The target is a bacterial short chain dehydrogenase.

Target sequence: MRLANKVCTITGVGSGIGRATAVQFARNGATVVAIDHNTAELEKTCHLIEQAGGICQAIAADVSCEAEVEKAIAQAVETFGRLDVLHNNAGISILKLATEMTEEEFDRLLGVNLKGVFFGCKHAIPQMLRQGGGTIVNTASELALVAQPFYAAYCATKGGVIHKSRVELT

Starting binder sequence: MSEVEKLFERLYELYEELENGNEDAREEFEEVYIELLIYFIARGEAVTYAEVLEIGLEVVKRRRKQ

All structures and binding effects described here come from computation, and none has been measured.

## Position 53

True or false: relative to the starting design, p.Leu53Lys would favor binding to the target.

False; it is predicted to disfavor binding strongly. Leu53, in the binder's third helix, rests against the target's Leu145. With lysine there, the binder has no reliable placement on the target. A charged side chain is probably a poor partner for this nonpolar spot.

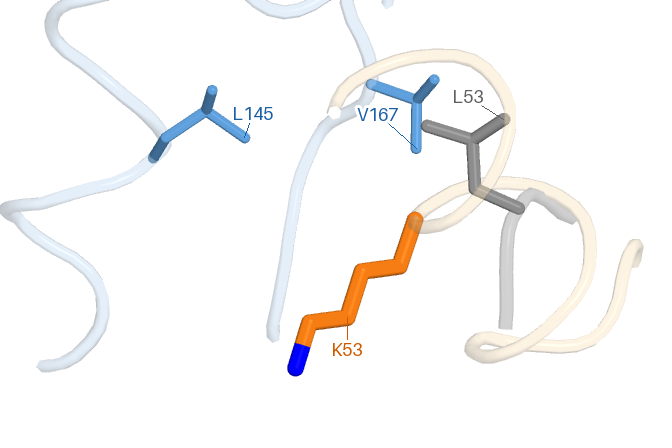
The p.Leu53Lys site with the target's Leu145 and Val167, showing the old side chain in gray, the new one in orange and target residues in blue. Dashes in these pictures mark polar contacts in a single prediction; the discussion ignores those that don't recur across predictions.

## Position 51

After p.Glu51Asn, how well does this binder bind?

Probably far less well than before. Glu51, also in the third helix, forms a salt bridge with the target's Arg166. Asparagine, shorter and uncharged, keeps no lasting contact, and the binder shifts, bringing its Leu37 against the target's Phe25. Losing both reach and charge may explain the drop.

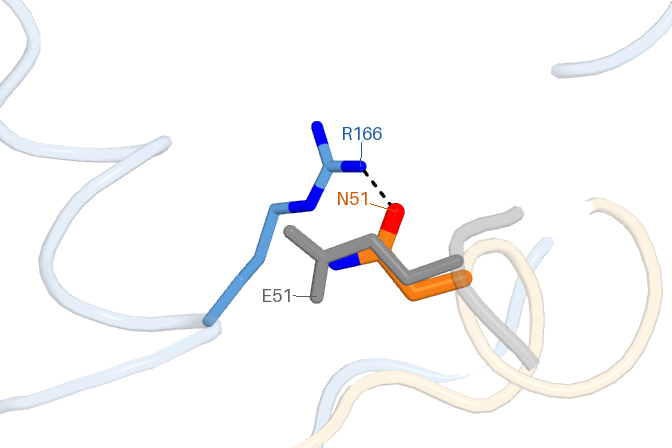
The p.Glu51Asn substitution near the target's Arg166.

## Position 42

Claim: the p.Ala42Glu variant and the starting design bind the target about equally. True or false?

False; the variant is predicted to bind better. Ala42, in the second helix, has no regular partner on the target. Glutamate reaches the target's Arg2, lying against it and forming a salt bridge, so length and negative charge both seem useful. The binder's Val47 also gains a backbone hydrogen bond to the target's Ile136. This design becomes the current lead, and the substitution is carried forward.

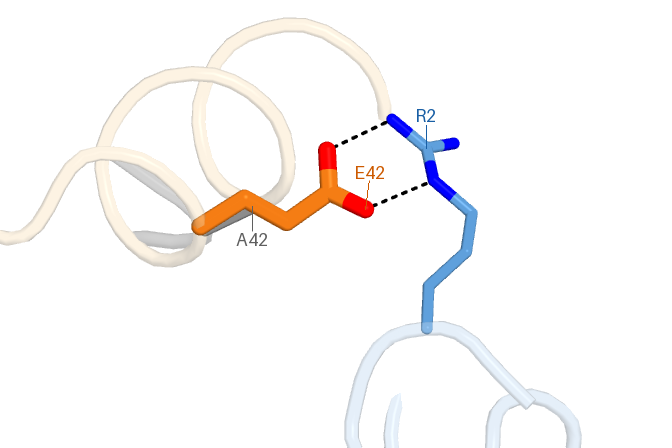
The p.Ala42Glu substitution beside the target's Arg2.

## Position 15

Does p.Tyr15Val reduce binding to the target?

Yes, the prediction is a large reduction. Tyr15, in the first helix, touches the target's Leu145 in the starting design, but in the current lead it has no consistent contact, nor does valine. Yet the binder moves: its Val47 loses the target's Ile136 and Val137, and its Tyr33 no longer lies against the target's Thr139. The cause may be indirect, since valine is smaller and less suited to a helix.

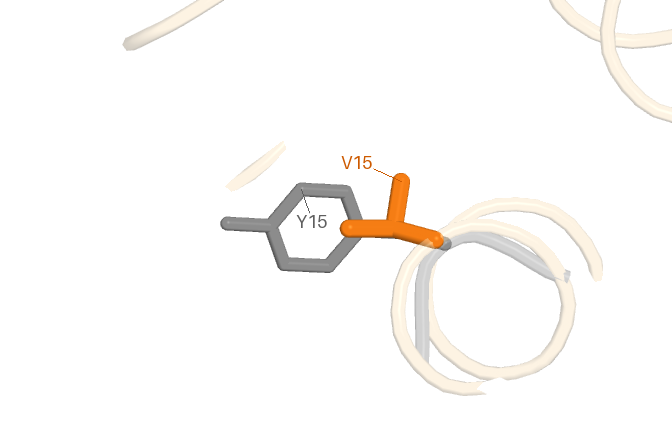
The p.Tyr15Val site, with the old binder laid onto the new pose and no target residue near enough to draw.

## Positions 19 and 51

True or false: relative to the current lead, p.Glu19Asp + p.Glu51Asp would favor binding.

False; the modelled binding is much weaker. Position 19, in the first helix, is out of contact with either side chain. Glu51 only grazes the target's Arg166 in the current lead, and aspartate loses even that. The binder shifts, and its Val47 lets go of the target's Ile136 and Val137. As with asparagine, shortening position 51 may hurt, but the two substitutions cannot be judged separately.

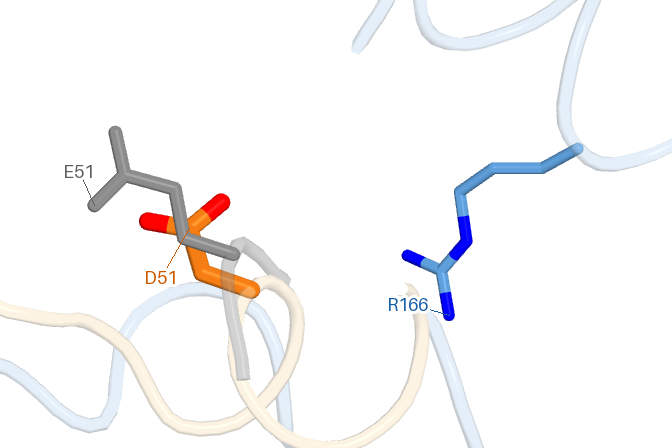
The p.Glu51Asp substitution near the target's Arg166.

## Positions 41 and 48

How well does the binder bind after p.Ile41Val + p.Thr48Gly?

Much less well, by prediction. Ile41, in the second helix, nestles among the target's Leu3, Lys6, Phe25, Val85 and Val137, whereas the smaller valine reaches only Leu3. Thr48, in the loop that follows, leans on the target's Asn138, while glycine merely brushes Asn138 and Ser165. The binder's Tyr33 also loses the target's Thr139. An underfilled hydrophobic patch, a looser loop or both could be responsible.

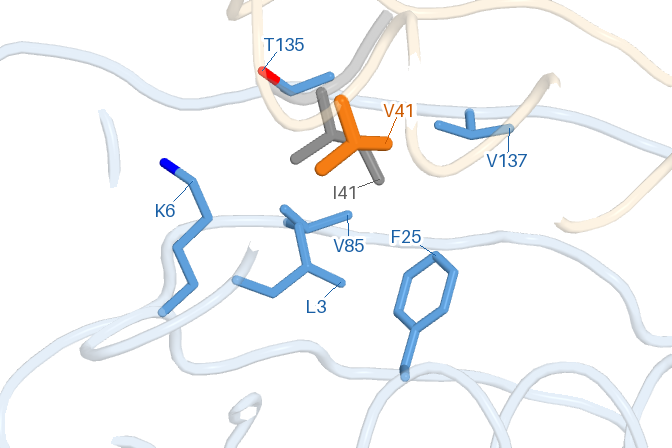
The p.Ile41Val substitution among the target's Leu3, Lys6, Phe25, Val85, Thr135 and Val137.

## Position 48

Claim: the p.Thr48Asp variant and the current lead bind about equally. True or false?

False; the variant is expected to bind far worse. Threonine's contact with the target's Asn138 gives way to a complex with no dependable arrangement. On either side, the binder's Val47 and Tyr49 make backbone hydrogen bonds to Asn138, as paired strands do. Threonine's branched side chain suits such an extended backbone, and aspartate, like glycine, probably supports it less well.

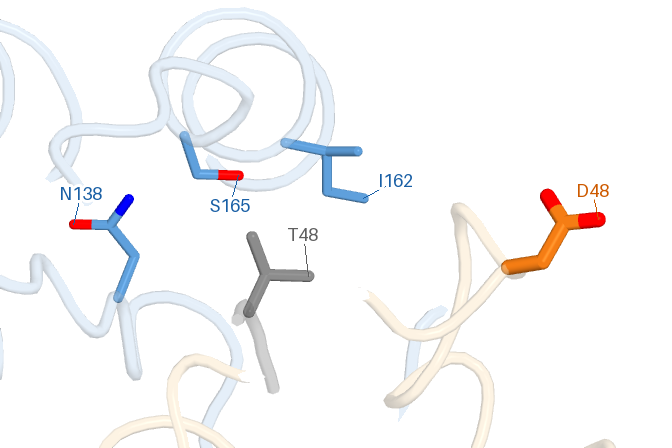
The p.Thr48Asp variant laid onto the earlier design's pose, with the target's Asn138, Ile162 and Ser165.

## Position 45

Does p.Glu45Ile reduce binding to the target?

No, predicted binding holds. Glu45, in the loop after the second helix, only skims the target's Thr135, and isoleucine does the same. With so little contact, trading a charge for a hydrophobic group appears to matter little. The current lead keeps glutamate.

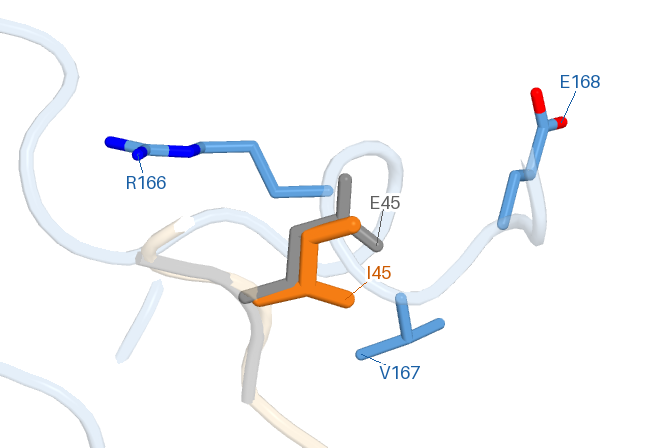
The p.Glu45Ile site, with the old binder laid onto the new pose, and the target's Arg166, Val167 and Glu168.

## Position 50

True or false: compared with the current lead, p.Ala50Thr would favor binding.

False; computed binding is essentially unaffected. Ala50, early in the third helix, sits against the target's Leu145. Threonine instead lightly touches the target's Glu142, and the binder shifts so that its Ala46 meets the target's Tyr154. The lost and gained contacts may roughly cancel. The substitution is not kept.

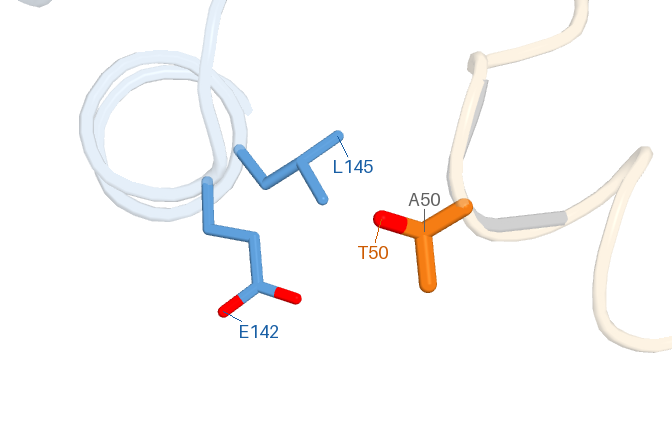
The p.Ala50Thr site, with the old binder laid onto the new pose, and the target's Glu142 and Leu145.

## Position 39

After p.Tyr39Gln, how well does this binder bind?

Probably much less well than before. Tyrosine and glutamine at this second-helix position both make only glancing contact with the target's Arg2, so the local contacts do not explain the result. The binder shifts, its Leu37 meeting the target's Phe25 and His87, while its Val47 loses the target's Val137 and the backbone hydrogen bonds to Ile136 and Asn138. The ring may help hold the binder in shape.

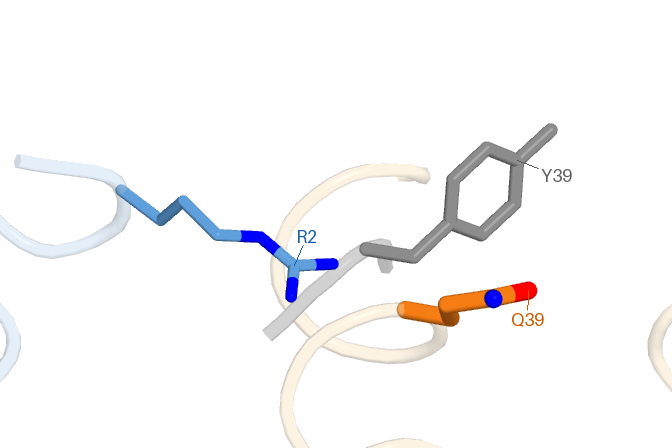
The p.Tyr39Gln substitution near the target's Arg2.

## Positions 49 and 50

Claim: the p.Tyr49Ala + p.Ala50Ser variant binds about as well as the current lead. True or false?

False; its predicted binding is far weaker. At the start of the third helix, Tyr49 lies against the target's Thr139 and Ser141 and shares a backbone hydrogen bond with Asn138, while Ala50 touches the target's Leu145. The variant finds no convincing position on the target. Since position 50 tolerates threonine, the missing aromatic ring is the likelier cause, though neither substitution is tested alone.

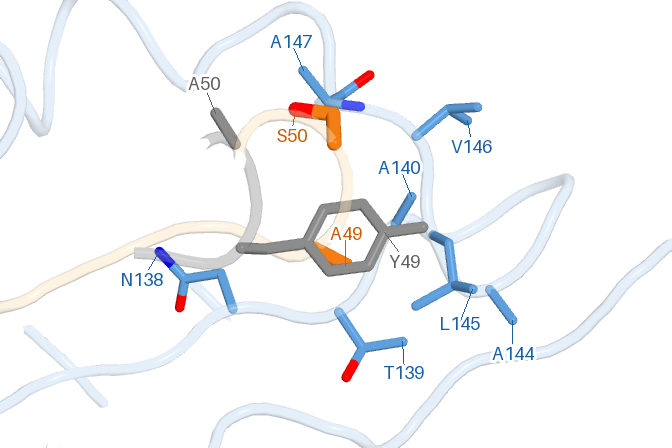
The p.Tyr49Ala + p.Ala50Ser substitutions, with target residues including Asn138, Thr139 and Leu145.

## Position 29

Does p.Phe29Tyr reduce binding to the target?

Yes, sharply, according to the prediction. Neither ring at this second-helix position stays in contact with the target. Even so, the binder shifts: its Tyr33 hydrogen-bonds to the target's His87 and stops resting on Thr139, its Ile38 leaves the target's Phe25, and its Val47 loses the backbone bond to the target's Asn138. The added hydroxyl may disturb the binder's own packing.

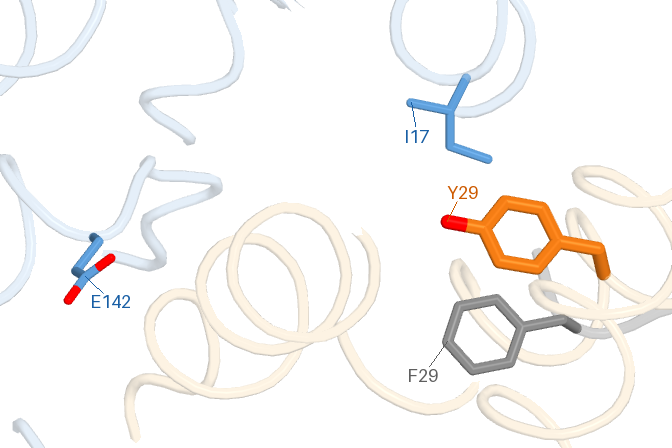
The p.Phe29Tyr substitution, with the target's Ile17 and Glu142.

## Position 30

True or false: relative to the current lead, p.Glu30Lys would favor binding.

False; binding is predicted to stay about the same. Glu30, in the second helix, lies against the target's Ile17, and lysine keeps that contact despite a shift in pose. The contact probably uses the carbon stem that both side chains have, making the charge at the tip unimportant. Glutamate stays.

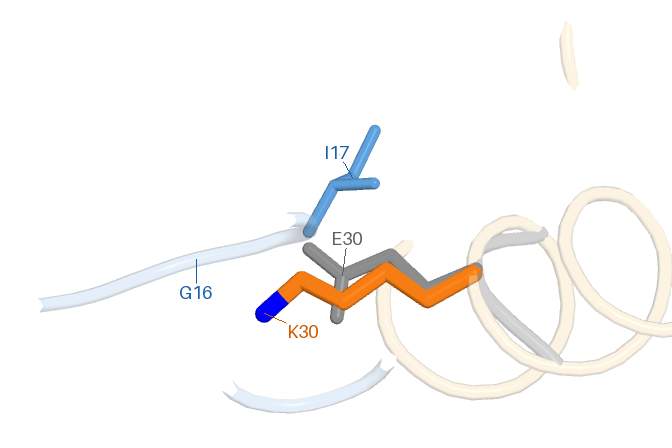
The p.Glu30Lys site, with the old binder laid onto the new pose, and the target's Gly16 and Ile17.

## Position 33

How well does the binder bind after p.Tyr33Glu?

It is expected to bind far less well. Tyr33, in the second helix, presses against the target's Ile17 and Thr139 and hydrogen-bonds to Thr139. With glutamate, no trustworthy bound arrangement emerges. Glutamate can accept hydrogen bonds, but it lacks the broad ring that this partly nonpolar surface seems to need.

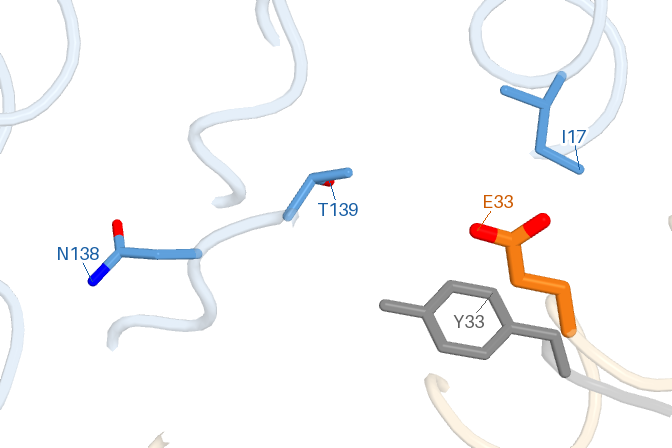
The p.Tyr33Glu substitution beside the target's Ile17, Asn138 and Thr139.

## Position 41

Claim: the p.Ile41Glu variant and the current lead bind about equally. True or false?

False; the variant binds much worse in the model. Glutamate still touches the target's Leu3, Lys6 and Val85, and adds a salt bridge to Lys6 and a hydrogen bond to Thr135, but it loses Phe25 and Val137. The binder shifts, parting its Tyr33 from the target's Thr139 and its Val47 from the target's Ile136. Polar bonds apparently cannot replace the hydrophobic filling that isoleucine provides and that valine also fails to match.

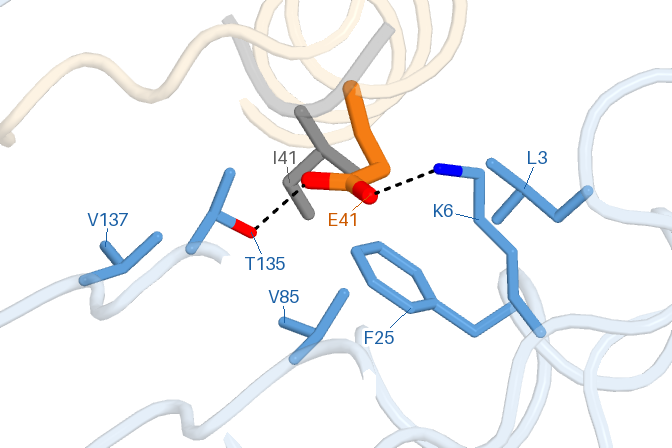
The p.Ile41Glu substitution among the target's Leu3, Lys6, Phe25, Val85, Thr135 and Val137.

## Positions 35 and 45

Does p.Glu35Arg + p.Glu45Phe reduce binding to the target?

Yes, computed binding falls steeply. Glu35, in the second helix, forms a salt bridge with the target's Arg2, whereas arginine makes no lasting contact. In the loop, Phe45 settles against the target's Val161, replacing glutamate's faint contact with Thr135. The binder's Tyr33 loses the target's Thr139. Placing a positive charge near Arg2 is a plausible cause, but the bulky phenylalanine may contribute too.

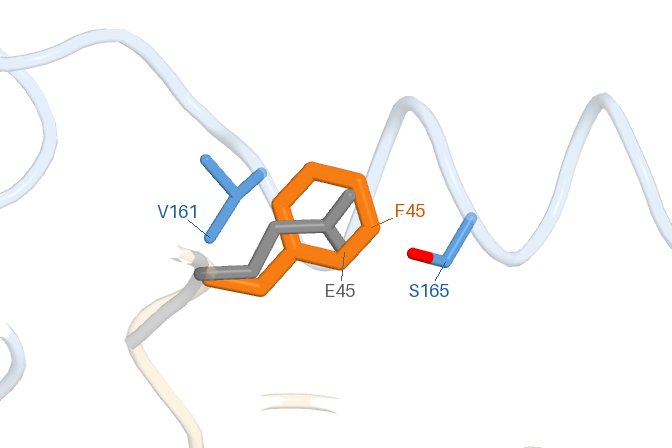
The p.Glu45Phe site, with the old binder laid onto the new pose, and the target's Val161 and Ser165.

## Position 9

True or false: compared with the current lead, p.Glu9Phe would favor binding.

False; the prediction is essentially unchanged. This first-helix position engages the target with neither glutamate nor phenylalanine, so the ring presumably has nothing to offer the interface. The substitution is not carried forward.

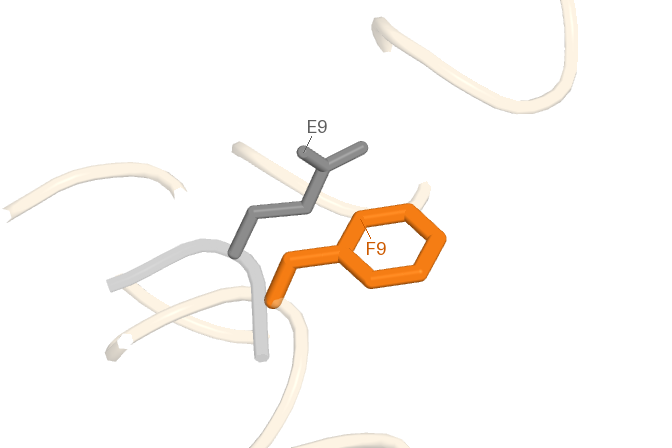
The p.Glu9Phe site, with no target residue near enough to draw.

## Position 33 again

After p.Tyr33Ser, how well does this binder bind?

Probably far less well than before. In place of tyrosine's contacts with the target's Ile17 and Thr139, there is no well-defined complex. Serine keeps a hydroxyl but has neither the reach nor the ring. Because uncharged serine fares poorly just as glutamate does, the loss of the large aromatic side chain is the likely common cause.

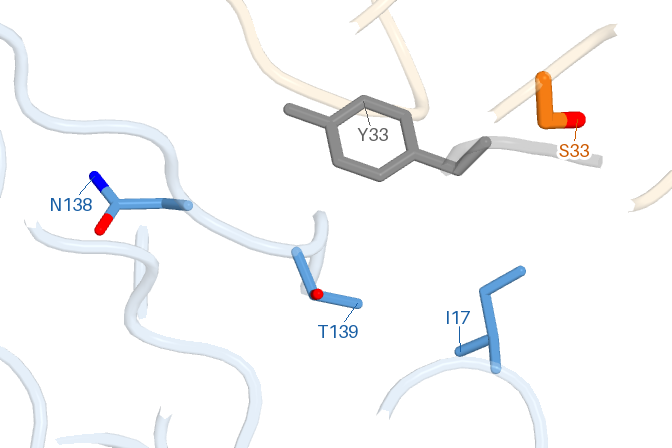
The p.Tyr33Ser substitution beside the target's Ile17, Asn138 and Thr139.

## Positions 5 and 46

Claim: the p.Glu5Gln + p.Ala46Ser variant and the current lead bind about equally. True or false?

False; the variant is predicted to bind better. Glu5, in the first helix, has no regular target partner, but glutamine lies against the target's Leu169 and hydrogen-bonds to its backbone. In the loop, Ala46 only brushes the target's Thr135 and Ile136, whereas serine hydrogen-bonds to the Ile136 backbone and contacts Ile136 and Tyr151. The binder's Arg43 and Glu45 also gain hydrogen bonds to the target's Ser165, and Arg43 forms a salt bridge with the target's Glu168.

Both new side chains can donate hydrogen bonds, which may suit exposed target backbone, though neither can be credited alone. Both are kept in the new lead.

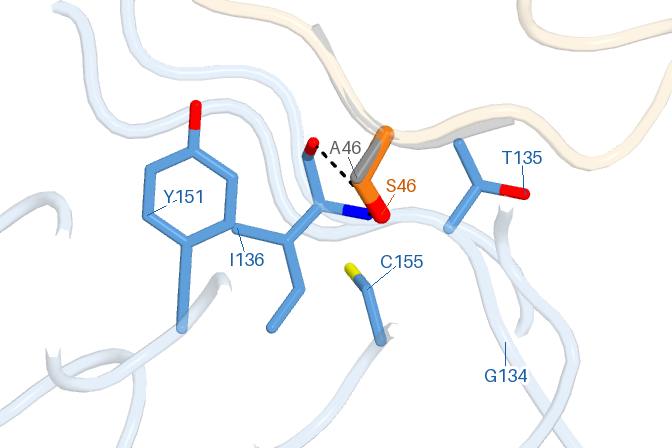
The p.Ala46Ser site, with the old binder laid onto the new pose, and target residues including Thr135, Ile136 and Tyr151.

## What this target wants from a binder

The best design overall carries p.Glu5Gln + p.Ala42Glu + p.Ala46Ser. It is predicted to bind far better than the starting design, with a confidently modelled interface.

Final binder sequence: MSEVQKLFERLYELYEELENGNEDAREEFEEVYIELLIYFIERGESVTYAEVLEIGLEVVKRRRKQ

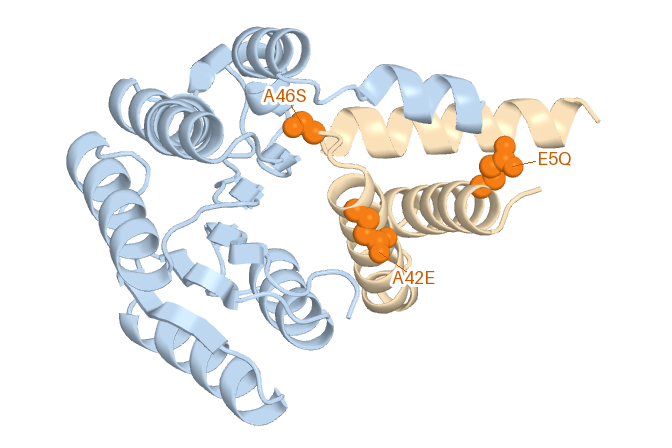
The whole final complex, with the target pale blue, the binder pale orange and the side chains that differ from the start as orange spheres.

The predictions favor a hydrophobic face on the binder's second helix. Ile41 fills the patch around the target's Leu3, Phe25, Val85 and Val137, accompanied by the binder's Ile34, Leu37 and Ile38, while the aromatic Tyr33 covers the target's Ile17 and Thr139. The binder's Val47 to Tyr49 pair backbone to backbone with the target's strand from Ile136 to Asn138, and appear best served by a branched threonine at 48 and a ring at 49.

Around this core, the predictions favor binder glutamates at 42 and probably 35, facing the target's Arg2. They also favor retaining Glu51, which ends up hydrogen-bonded to the target's Gln148 and Tyr151 while the binder's Glu54 and Glu58 pair with Arg166. Gln5 and Ser46, taken together, add hydrogen bonds to target backbone. Binder positions 9, 30, 45 and 50 each tolerate a substitution without predicted gain.

The predictions argue against charge at binder positions 41, 48 and 53, removing the ring at 33, and shortening 51. They also caution against altering the binder's Tyr15, Phe29 and Tyr39, which seem to support the pose despite little direct contact. A new contact is no guarantee of improvement: the binder's Leu37 meets the target's Phe25 in many of the designs predicted to bind worse.